A helix lying beside a β-strand poses a mixed chemical problem. Leucines and a proline offer greasy surface, glutamates and glutamines sit close by, and the strand presents backbone groups that can take hydrogen bonds. A binder has to cover the nonpolar parts without leaving the polar ones buried and unpaired. Here that site belongs to an Lrp/AsnC family transcriptional regulator from Propioniciclava soli, and the binder is a 77-residue miniprotein.

Target sequence: MESTDQQILSLLARDGRMSFTDIGKATGLSTSAAQQRVRRLEQRGVITGYRAVVDAEALDRMLTAFVSLHVPNPGDDEDIPAKLAPIEGIVSCYSVAGRYSYLLKVQVESPKDLERLLQEVGQAASVSTETTLVLSVPYADRPLV

Starting binder: SNYIGMSFAEVLAMALRLARESDDPDAQLIVTYVPGDDNARMEIIDIDRGVTYIFSMRPDYEDGERHFFVVDFRVIN

A model of the two together, with the target as the first chain:
């Protein structure tokens, strides 16, 4: 990856609304050259998207947990992520190495909502679960660049 | 001191309260919950206080909904 591309990624990771003009000023590119570079990074899938960063407390999603899934017959049911995708409250699904097959990050409003979510997961995917509660988040989703 | 009859939500709320009331804002509390068909287990390991709570739970119905409730517990100091 070129040094200018790395600089563009660093700028956009901190301010996804930065204009092509300002990117150009920071990198020594014209506005059109900056735009072309950003478009190429998007087309290549180096930039996968742009999102607002939202405070979970503002959404009343005060409870975070990680849920490990044990799949009794992993060879027979490989569509588990698709089965779980409709369940509200699951924010991430990871295929993991080790004793468990998948790890979910979930965010819900209350302990009662967590209990309901866990029952839905077990029923939808025919899996057993083990849950670890998040007590605090000193930091999350820090920029890579 | 008697945790018999506490629901899943009440035990979890207790764990959150224990975490908030710690003198150390980085206090380590490990909460694990493993549901099953006819039983469930919840553990709360309070590292700073040196206490472990182990809850054995069974399903029962409340307002037509199935929830887990503590039927036995063990506190290890």
């Amino acid at each position: 990856m070129e040094s200018t591309d790395q600089q563009i990624l660093s700028l956009l990771a901190r301010d996804g609304r930065m204009s092509f003009t300002d990117i150009g000023k920071a990198t020594g590119l014209s506005t059109s050259a900056a735009q072309q570079r950003v478009r190429r990074l998007e087309q290549r899938g180096v930039i996968t998207g742009y999102r607002a960063v939202v405070d979970a407390e503002a959404l009343d999603r005060m409870l975070t947990a990680f849920v490990s899934l044990h799949v009794p017959n992993p060879g027979d049911d490989e569509d588990i992520p698709a089965k779980l995708a409709p369940i509200e409250g699951i924010v991430s699904c990871y295929s993991v190495a080790g004793r468990y097959s998948y790890l979910l990050k979930v965010q819900v409003e209350s302990p009662k909502d967590l209990e309901r979510l866990l029952q839905e997961v077990g029923q939808a995917a025919s899996v057993s679960t083990e849950t670890t509660l998040v007590l605090s988040v000193p930091y999350a989703d820090r920029p890579l660049v | 001191s008697n945790y018999i009859g506490m629901s899943f939500a009440e035990v979890l709320a207790m764990a959150l309260r224990l975490a908030r009331e710690s003198d150390d804002p980085d206090a380590q509390l490990i909460v694990t919950y493993v549901p099953g068909d006819d039983n469930a287990r919840m553990e709360i390991i309070d590292i700073d206080r040196g206490v472990t709570y182990i809850f054995s739970m069974r399903p029962d119905y409340e307002d037509g909904e199935r929830h887990f409730f503590v039927v036995d517990f063990r506190v290890i100091n």

All structures and binding effects here are computed, and would take experiments to confirm. Each step makes one or two swaps in the parent, the best design up to that point, and is judged against it.

## Step 1: T32E/V34H

Both positions lie in the binder's first strand, where T32 rests against target E130 and V34 grazes target T129. The pair is predicted to impair binding. E32 keeps only a faint contact with E130, and H34 stays marginal. Repulsion between the glutamates is a plausible cause, though the swaps are not tested separately.

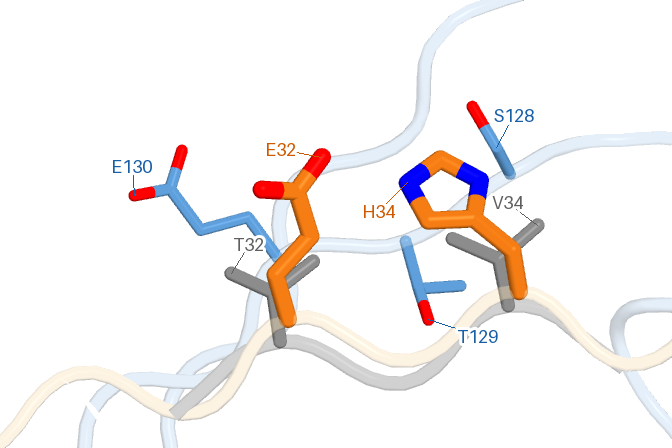
T32E/V34H beside target S128, T129 and E130, with the old binder overlaid on the new pose; old side chains are gray, new ones orange and target residues blue. The close-ups each come from a single predicted structure, whose polar contacts are dashed; some don't hold up in repeat predictions, and the text doesn't count them.

## Step 2: F8Y/L16Y

In the binder's first helix, F8 lies against target L114 and E115, and L16 against target L63 and L133. The result is a large predicted loss, and the variant cannot be placed reliably on the target. Both swaps bring a hydroxyl to largely nonpolar surface, which may be costly.

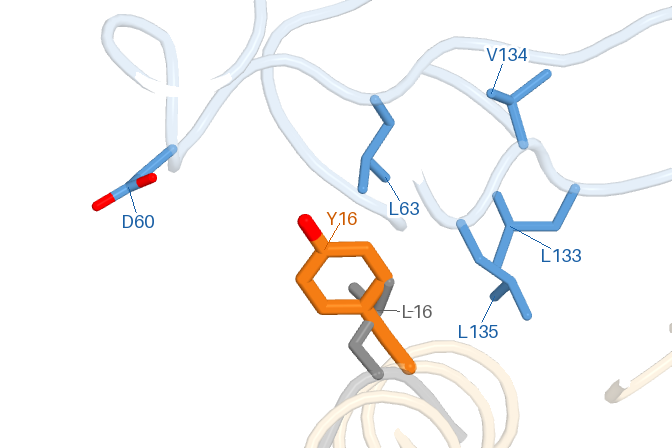
L16Y with target D60, L63, L133, V134 and L135.

## Step 3: L29F/Y33R

Binder L29, in the first strand, has no steady target contact, while Y33 farther along covers target L118. Predicted affinity is lower, and the binding mode becomes uncertain. Arginine may be a poor neighbour for that leucine, but the added bulk at position 29 could equally be responsible.

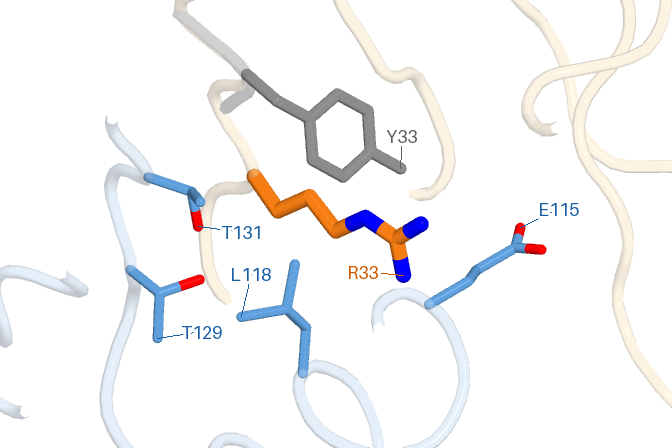
Y33R, overlaid on the parent's pose, near target E115, L118, T129 and T131.

## Step 4: H67R

H67, in the binder's fourth strand, touches and hydrogen-bonds to target E115. Predicted binding is essentially unchanged. R67 forms a salt bridge with E115 and reaches target K112, hydrogen-bonding to its backbone, while binder F68 gains contact with target Q119. The new bonds may only repay the cost of desolvating and ordering a long charged side chain. The parent keeps histidine.

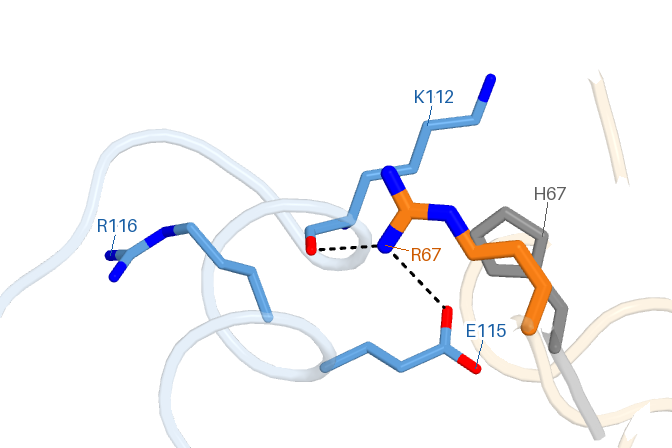
H67R with target K112, E115 and R116.

## Step 5: A9I/E65W

Binder A9 sits in the first helix against target P111; E65, in the fourth strand, makes no lasting contact. The predicted effect is negative, and no dependable pose emerges. A branched side chain may crowd the proline, although the tryptophan's share is unknown.

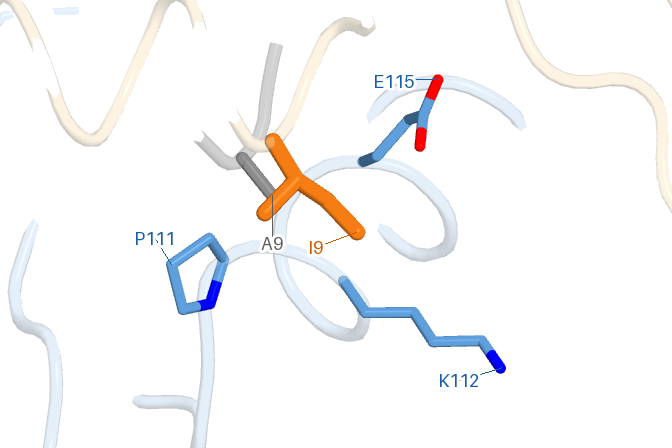
A9I beside target P111, K112 and E115.

## Step 6: A9W/P35V

The same binder alanine, next to target P111, changes along with P35, a loop residue that brushes target T129. The modelled interface deteriorates, leaving the binder's placement in doubt. This again fits limited room at position 9, with the loop swap as a possible contributor.

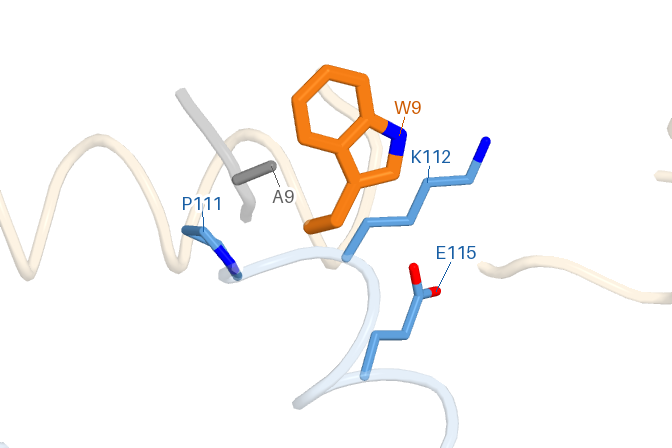
A9W with target P111, K112 and E115.

## Step 7: A9G/L12D

Binder A9 touches target P111, and L12, a helical turn away, nestles among target P111, L114 and L133. These swaps are predicted to impair binding severely, and the complex has no trustworthy arrangement. Burying a carboxylate in that nonpolar patch is the likelier problem, though glycine can also loosen a helix.

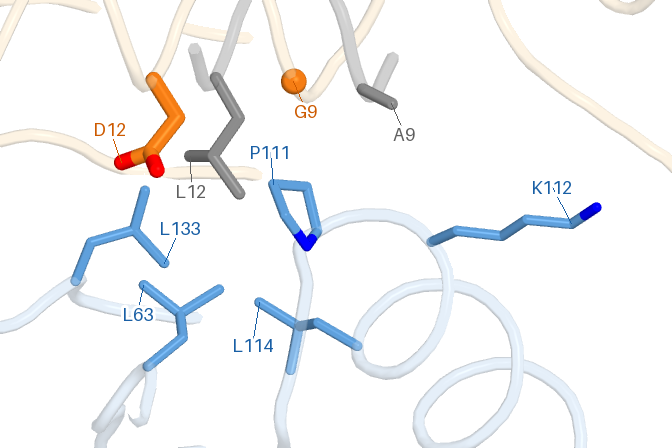
A9G/L12D among target L63, P111, K112, L114 and L133.

## Step 8: F8N/L16M

Binder F8 contacts target L114 and E115, while L16 meets target L63 and L133. The pair gives a predicted loss, with no well-defined pose. Methionine is a mild replacement for leucine, so suspicion falls mainly on trading an aromatic ring for a small amide.

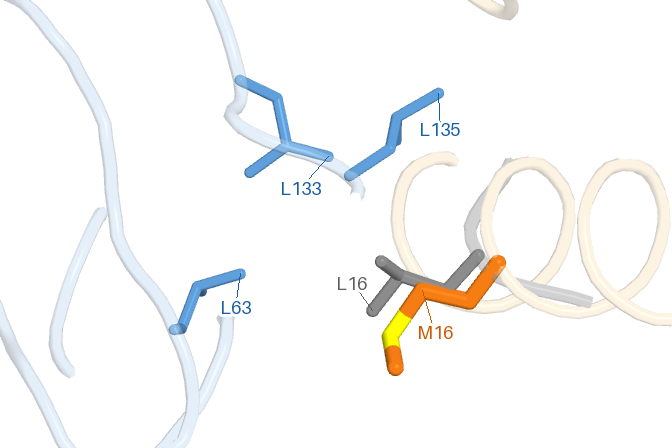
L16M, superposed on the parent's pose, with target L63, L133 and L135.

## Step 9: T32R/P35E

Binder T32 leans on target E130, and P35 only skims target T129. The modelled interface improves, and this variant becomes the parent. R32 forms a salt bridge with E130, and E35 makes a backbone hydrogen bond with T129. Elsewhere, binder V31 pairs with the backbone of target L133, Y33 reaches target T131, and H67 bonds to target Q119. Complementary charge probably helps, and replacing proline frees a backbone NH for strand pairing, but this step cannot divide the credit.

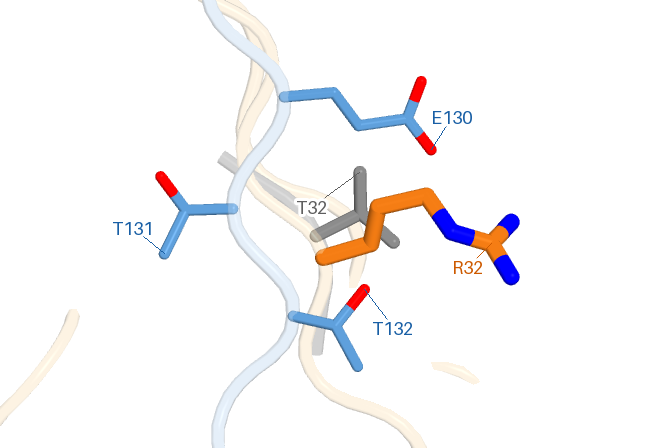
T32R with target E130, T131 and T132.

## Step 10: S7T/A15L

Neither S7, just before the binder's first helix, nor A15, within it, has a steady target contact. Predicted affinity is much lower. The new side chains also stay off the target, and binder H67 loses its hydrogen bond to target Q119. The contacts do little to explain so large a drop; a disturbance within the binder's own fold is one possibility.

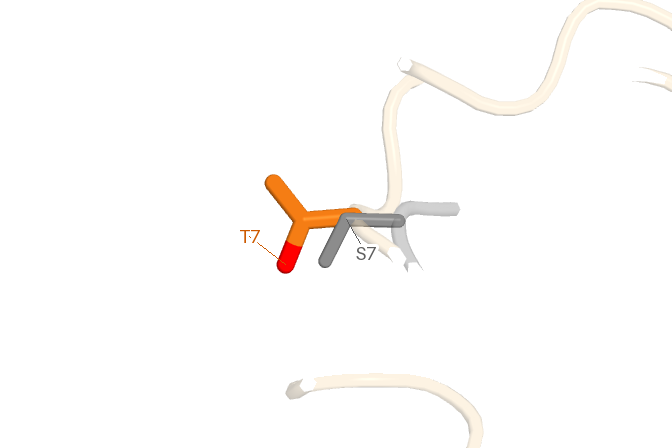
S7T, with no target residue near enough to be drawn.

## Step 11: A40Q/H67D

Binder A40 is a loop residue without regular target contact, whereas H67 hydrogen-bonds to target E115 and Q119. The predicted effect is strongly negative, and the docking becomes unreliable. Aspartate would face E115 with like charge, a reasonable explanation given that histidine and arginine are both accepted here. A40Q may also contribute.

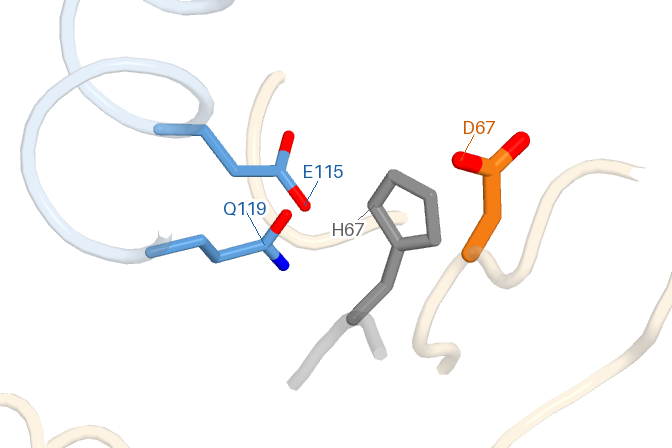
H67D beside target E115 and Q119.

## Step 12: F8H/R66H

In this parent, binder F8 spans target L114, E115 and L118, and R66, in the fourth strand, bonds through its backbone to target Q119. A large predicted loss follows, with no credible pose. A backbone bond could in principle survive a side-chain change, which points tentatively to the smaller, more polar ring at position 8.

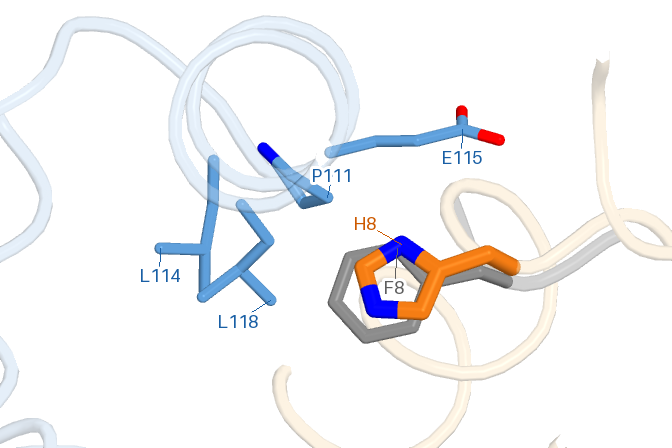
F8H with target P111, L114, E115 and L118.

## Step 13: G36D

G36, in the loop after the binder's first strand, lightly touches target S128. The swap is predicted to improve binding and is carried forward. D36 settles against S128 and hydrogen-bonds to it, although binder Y33 loses contact with target T131. A short polar side chain seems well suited to this serine, and replacing glycine may also steady the loop.

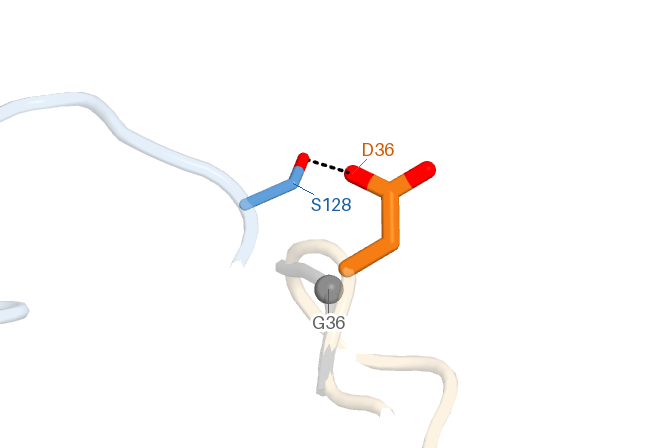
G36D next to target S128.

## Step 14: A13E/D46Y

Binder A13, in the first helix, has a glancing contact with target P111, and D46, in the second strand, has no steady partner on the target. The result is a predicted gain, and both swaps enter the parent.

E13 now lies against P111, presumably through its methylene groups, while Y46 stays off the target. The pose shifts: binder F8 leaves target L114 and L118 for P111, and binder L29 touches target L133 and takes over its backbone pairing from V31. The benefit may come from this reseating, and cannot be assigned to either swap alone.

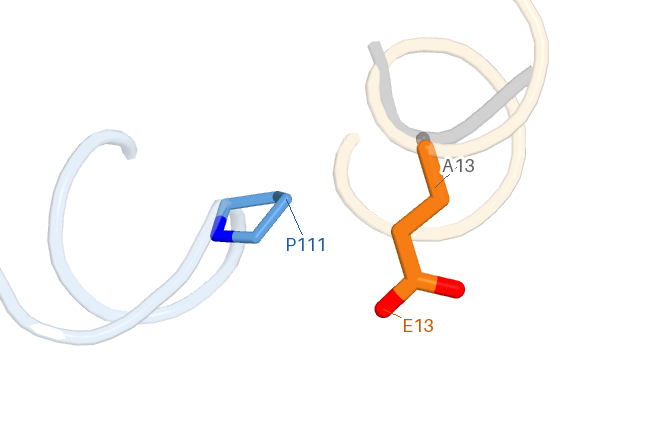
A13E against target P111.

## Step 15: R32Q

Binder R32 lies along target E130 and forms a salt bridge with it. With glutamine, the modelled interface deteriorates sharply. Q32 only brushes target T129 and E130, and other contacts go too: binder F8 with target P111, V31 with target L118, and Y33 with target G122. This single swap isolates the arginine's value. Together with steps 1 and 9, it suggests that positive charge opposite E130 helps hold the whole binder in place.

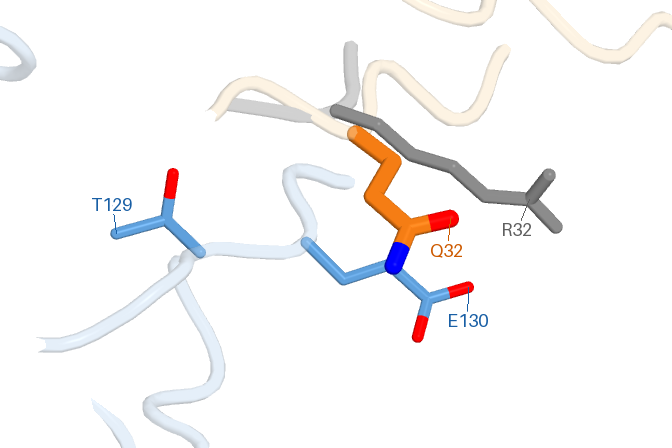
R32Q with target T129 and E130.

## Step 16: F8P/L16V

Binder F8 now contacts target P111 and E115, and L16 still bridges target L63 and L133. Predicted affinity is far lower. P8 retains only E115, and V16 only L63. As the pose moves, binder A9 gains contact with target E115 and L12 with target L114, but binder L29 separates from target L133 and I30 from target E130. The smaller side chains, perhaps with a proline-distorted helix, appear to reseat the binder at the expense of its strand contacts.

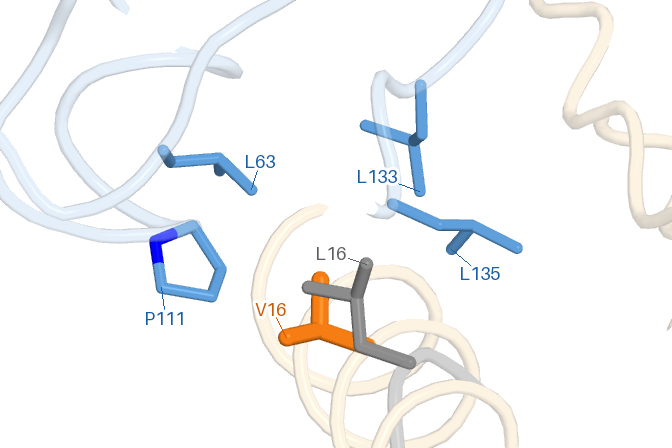
L16V with target L63, P111, L133 and L135.

## Step 17: L16E/F68N

Binder L16 touches target L63 and L133. F68, in the fourth strand, rests on target E115 and Q119 and bonds to E115 through its backbone. The predicted effect is neutral, and the parent stands.

E16 keeps contact with L133, while N68 preserves the backbone bond and adds hydrogen bonds to E115 and Q119. Binder E35 gains contacts along target S126 to S128, but A9 leaves target K112 and L29 leaves target L133. Gains and losses may cancel. Since position 16 can accept even a charge in this setting, F8 becomes the stronger suspect in steps 2, 8 and 16.

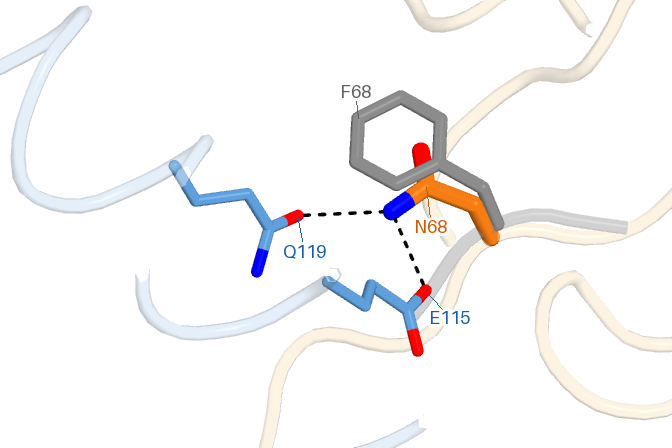
F68N with target E115 and Q119.

## Step 18: Y33Q/F68H

Binder Y33 covers target L118, Q119 and G122 and pairs with the backbone of target T129, while F68 sits against target E115 and Q119. Predicted affinity stays about level, so neither swap is kept. Both backbone bonds survive. Q33 still touches L118 and adds hydrogen bonds to its backbone and to T129; H68 hydrogen-bonds to E115 and stays against Q119. Binder M42 loses target E115 and L118. New polar bonds seem to offset the lost nonpolar contact.

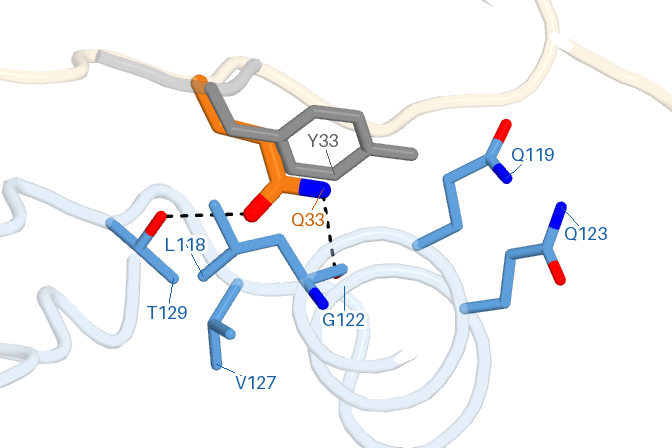
Y33Q among target L118, Q119, G122, Q123, V127 and T129.

## Step 19: F8K

Binder F8 lies against target P111 and E115. Lysine here is predicted to impair binding greatly, and no reliable pose is found. Although it could pair with E115, a flexible charged chain apparently cannot replace the phenyl ring. This swap isolates position 8 and agrees with the losses in every other variant that changes it.

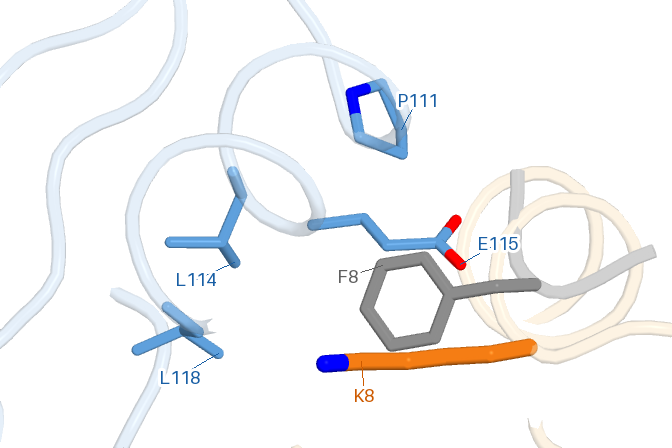
F8K with target P111, L114, E115 and L118.

## The resulting design

The best design overall comes from step 14 and carries A13E/T32R/P35E/G36D/D46Y. Its predicted binding is far better than that of the starting binder, and its interface is modelled with confidence.

Final binder: SNYIGMSFAEVLEMALRLARESDDPDAQLIVRYVEDDDNARMEIIYIDRGVTYIFSMRPDYEDGERHFFVVDFRVIN

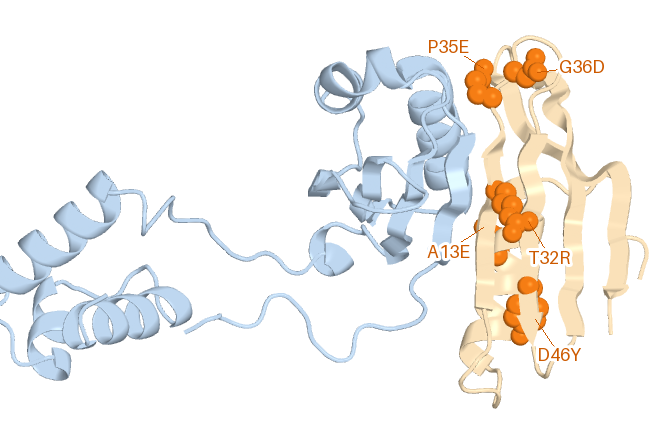
The whole final complex, with the target pale blue, the binder pale orange and side chains that differ from the start as orange spheres.

## What this target wants

The predictions favor a binder helix that covers the target's nonpolar patch, with F8, A9, L12, L16 and A19 spread over target P111, L63, L133 and L135. Phenylalanine at 8 is the clearest need. A small alanine at 9 and a hydrophobic leucine at 12 also look preferable, on the weaker evidence of paired swaps, while position 16 appears more forgiving.

They also favor a strand that pairs with the target's, through the backbones of binder L29, V31 and Y33 opposite target L133, T131 and T129, with arginine at 32 facing target E130. In the following loop, aspartate at 36 is preferred to glycine, although its bond to target S128 is not among the final design's main contacts.

Along the target helix, binder R66, H67 and F68 engage target E115 and Q119. Histidine or arginine suits position 67, and positions 33 and 68 can take polar side chains that form hydrogen bonds, with no net predicted gain. The changes to avoid are replacing F8, removing the positive charge at 32 and, less certainly, placing acids at 12 or 67 or adding bulk at 9. Positions off the interface also call for care, as the predicted loss with S7T/A15L shows.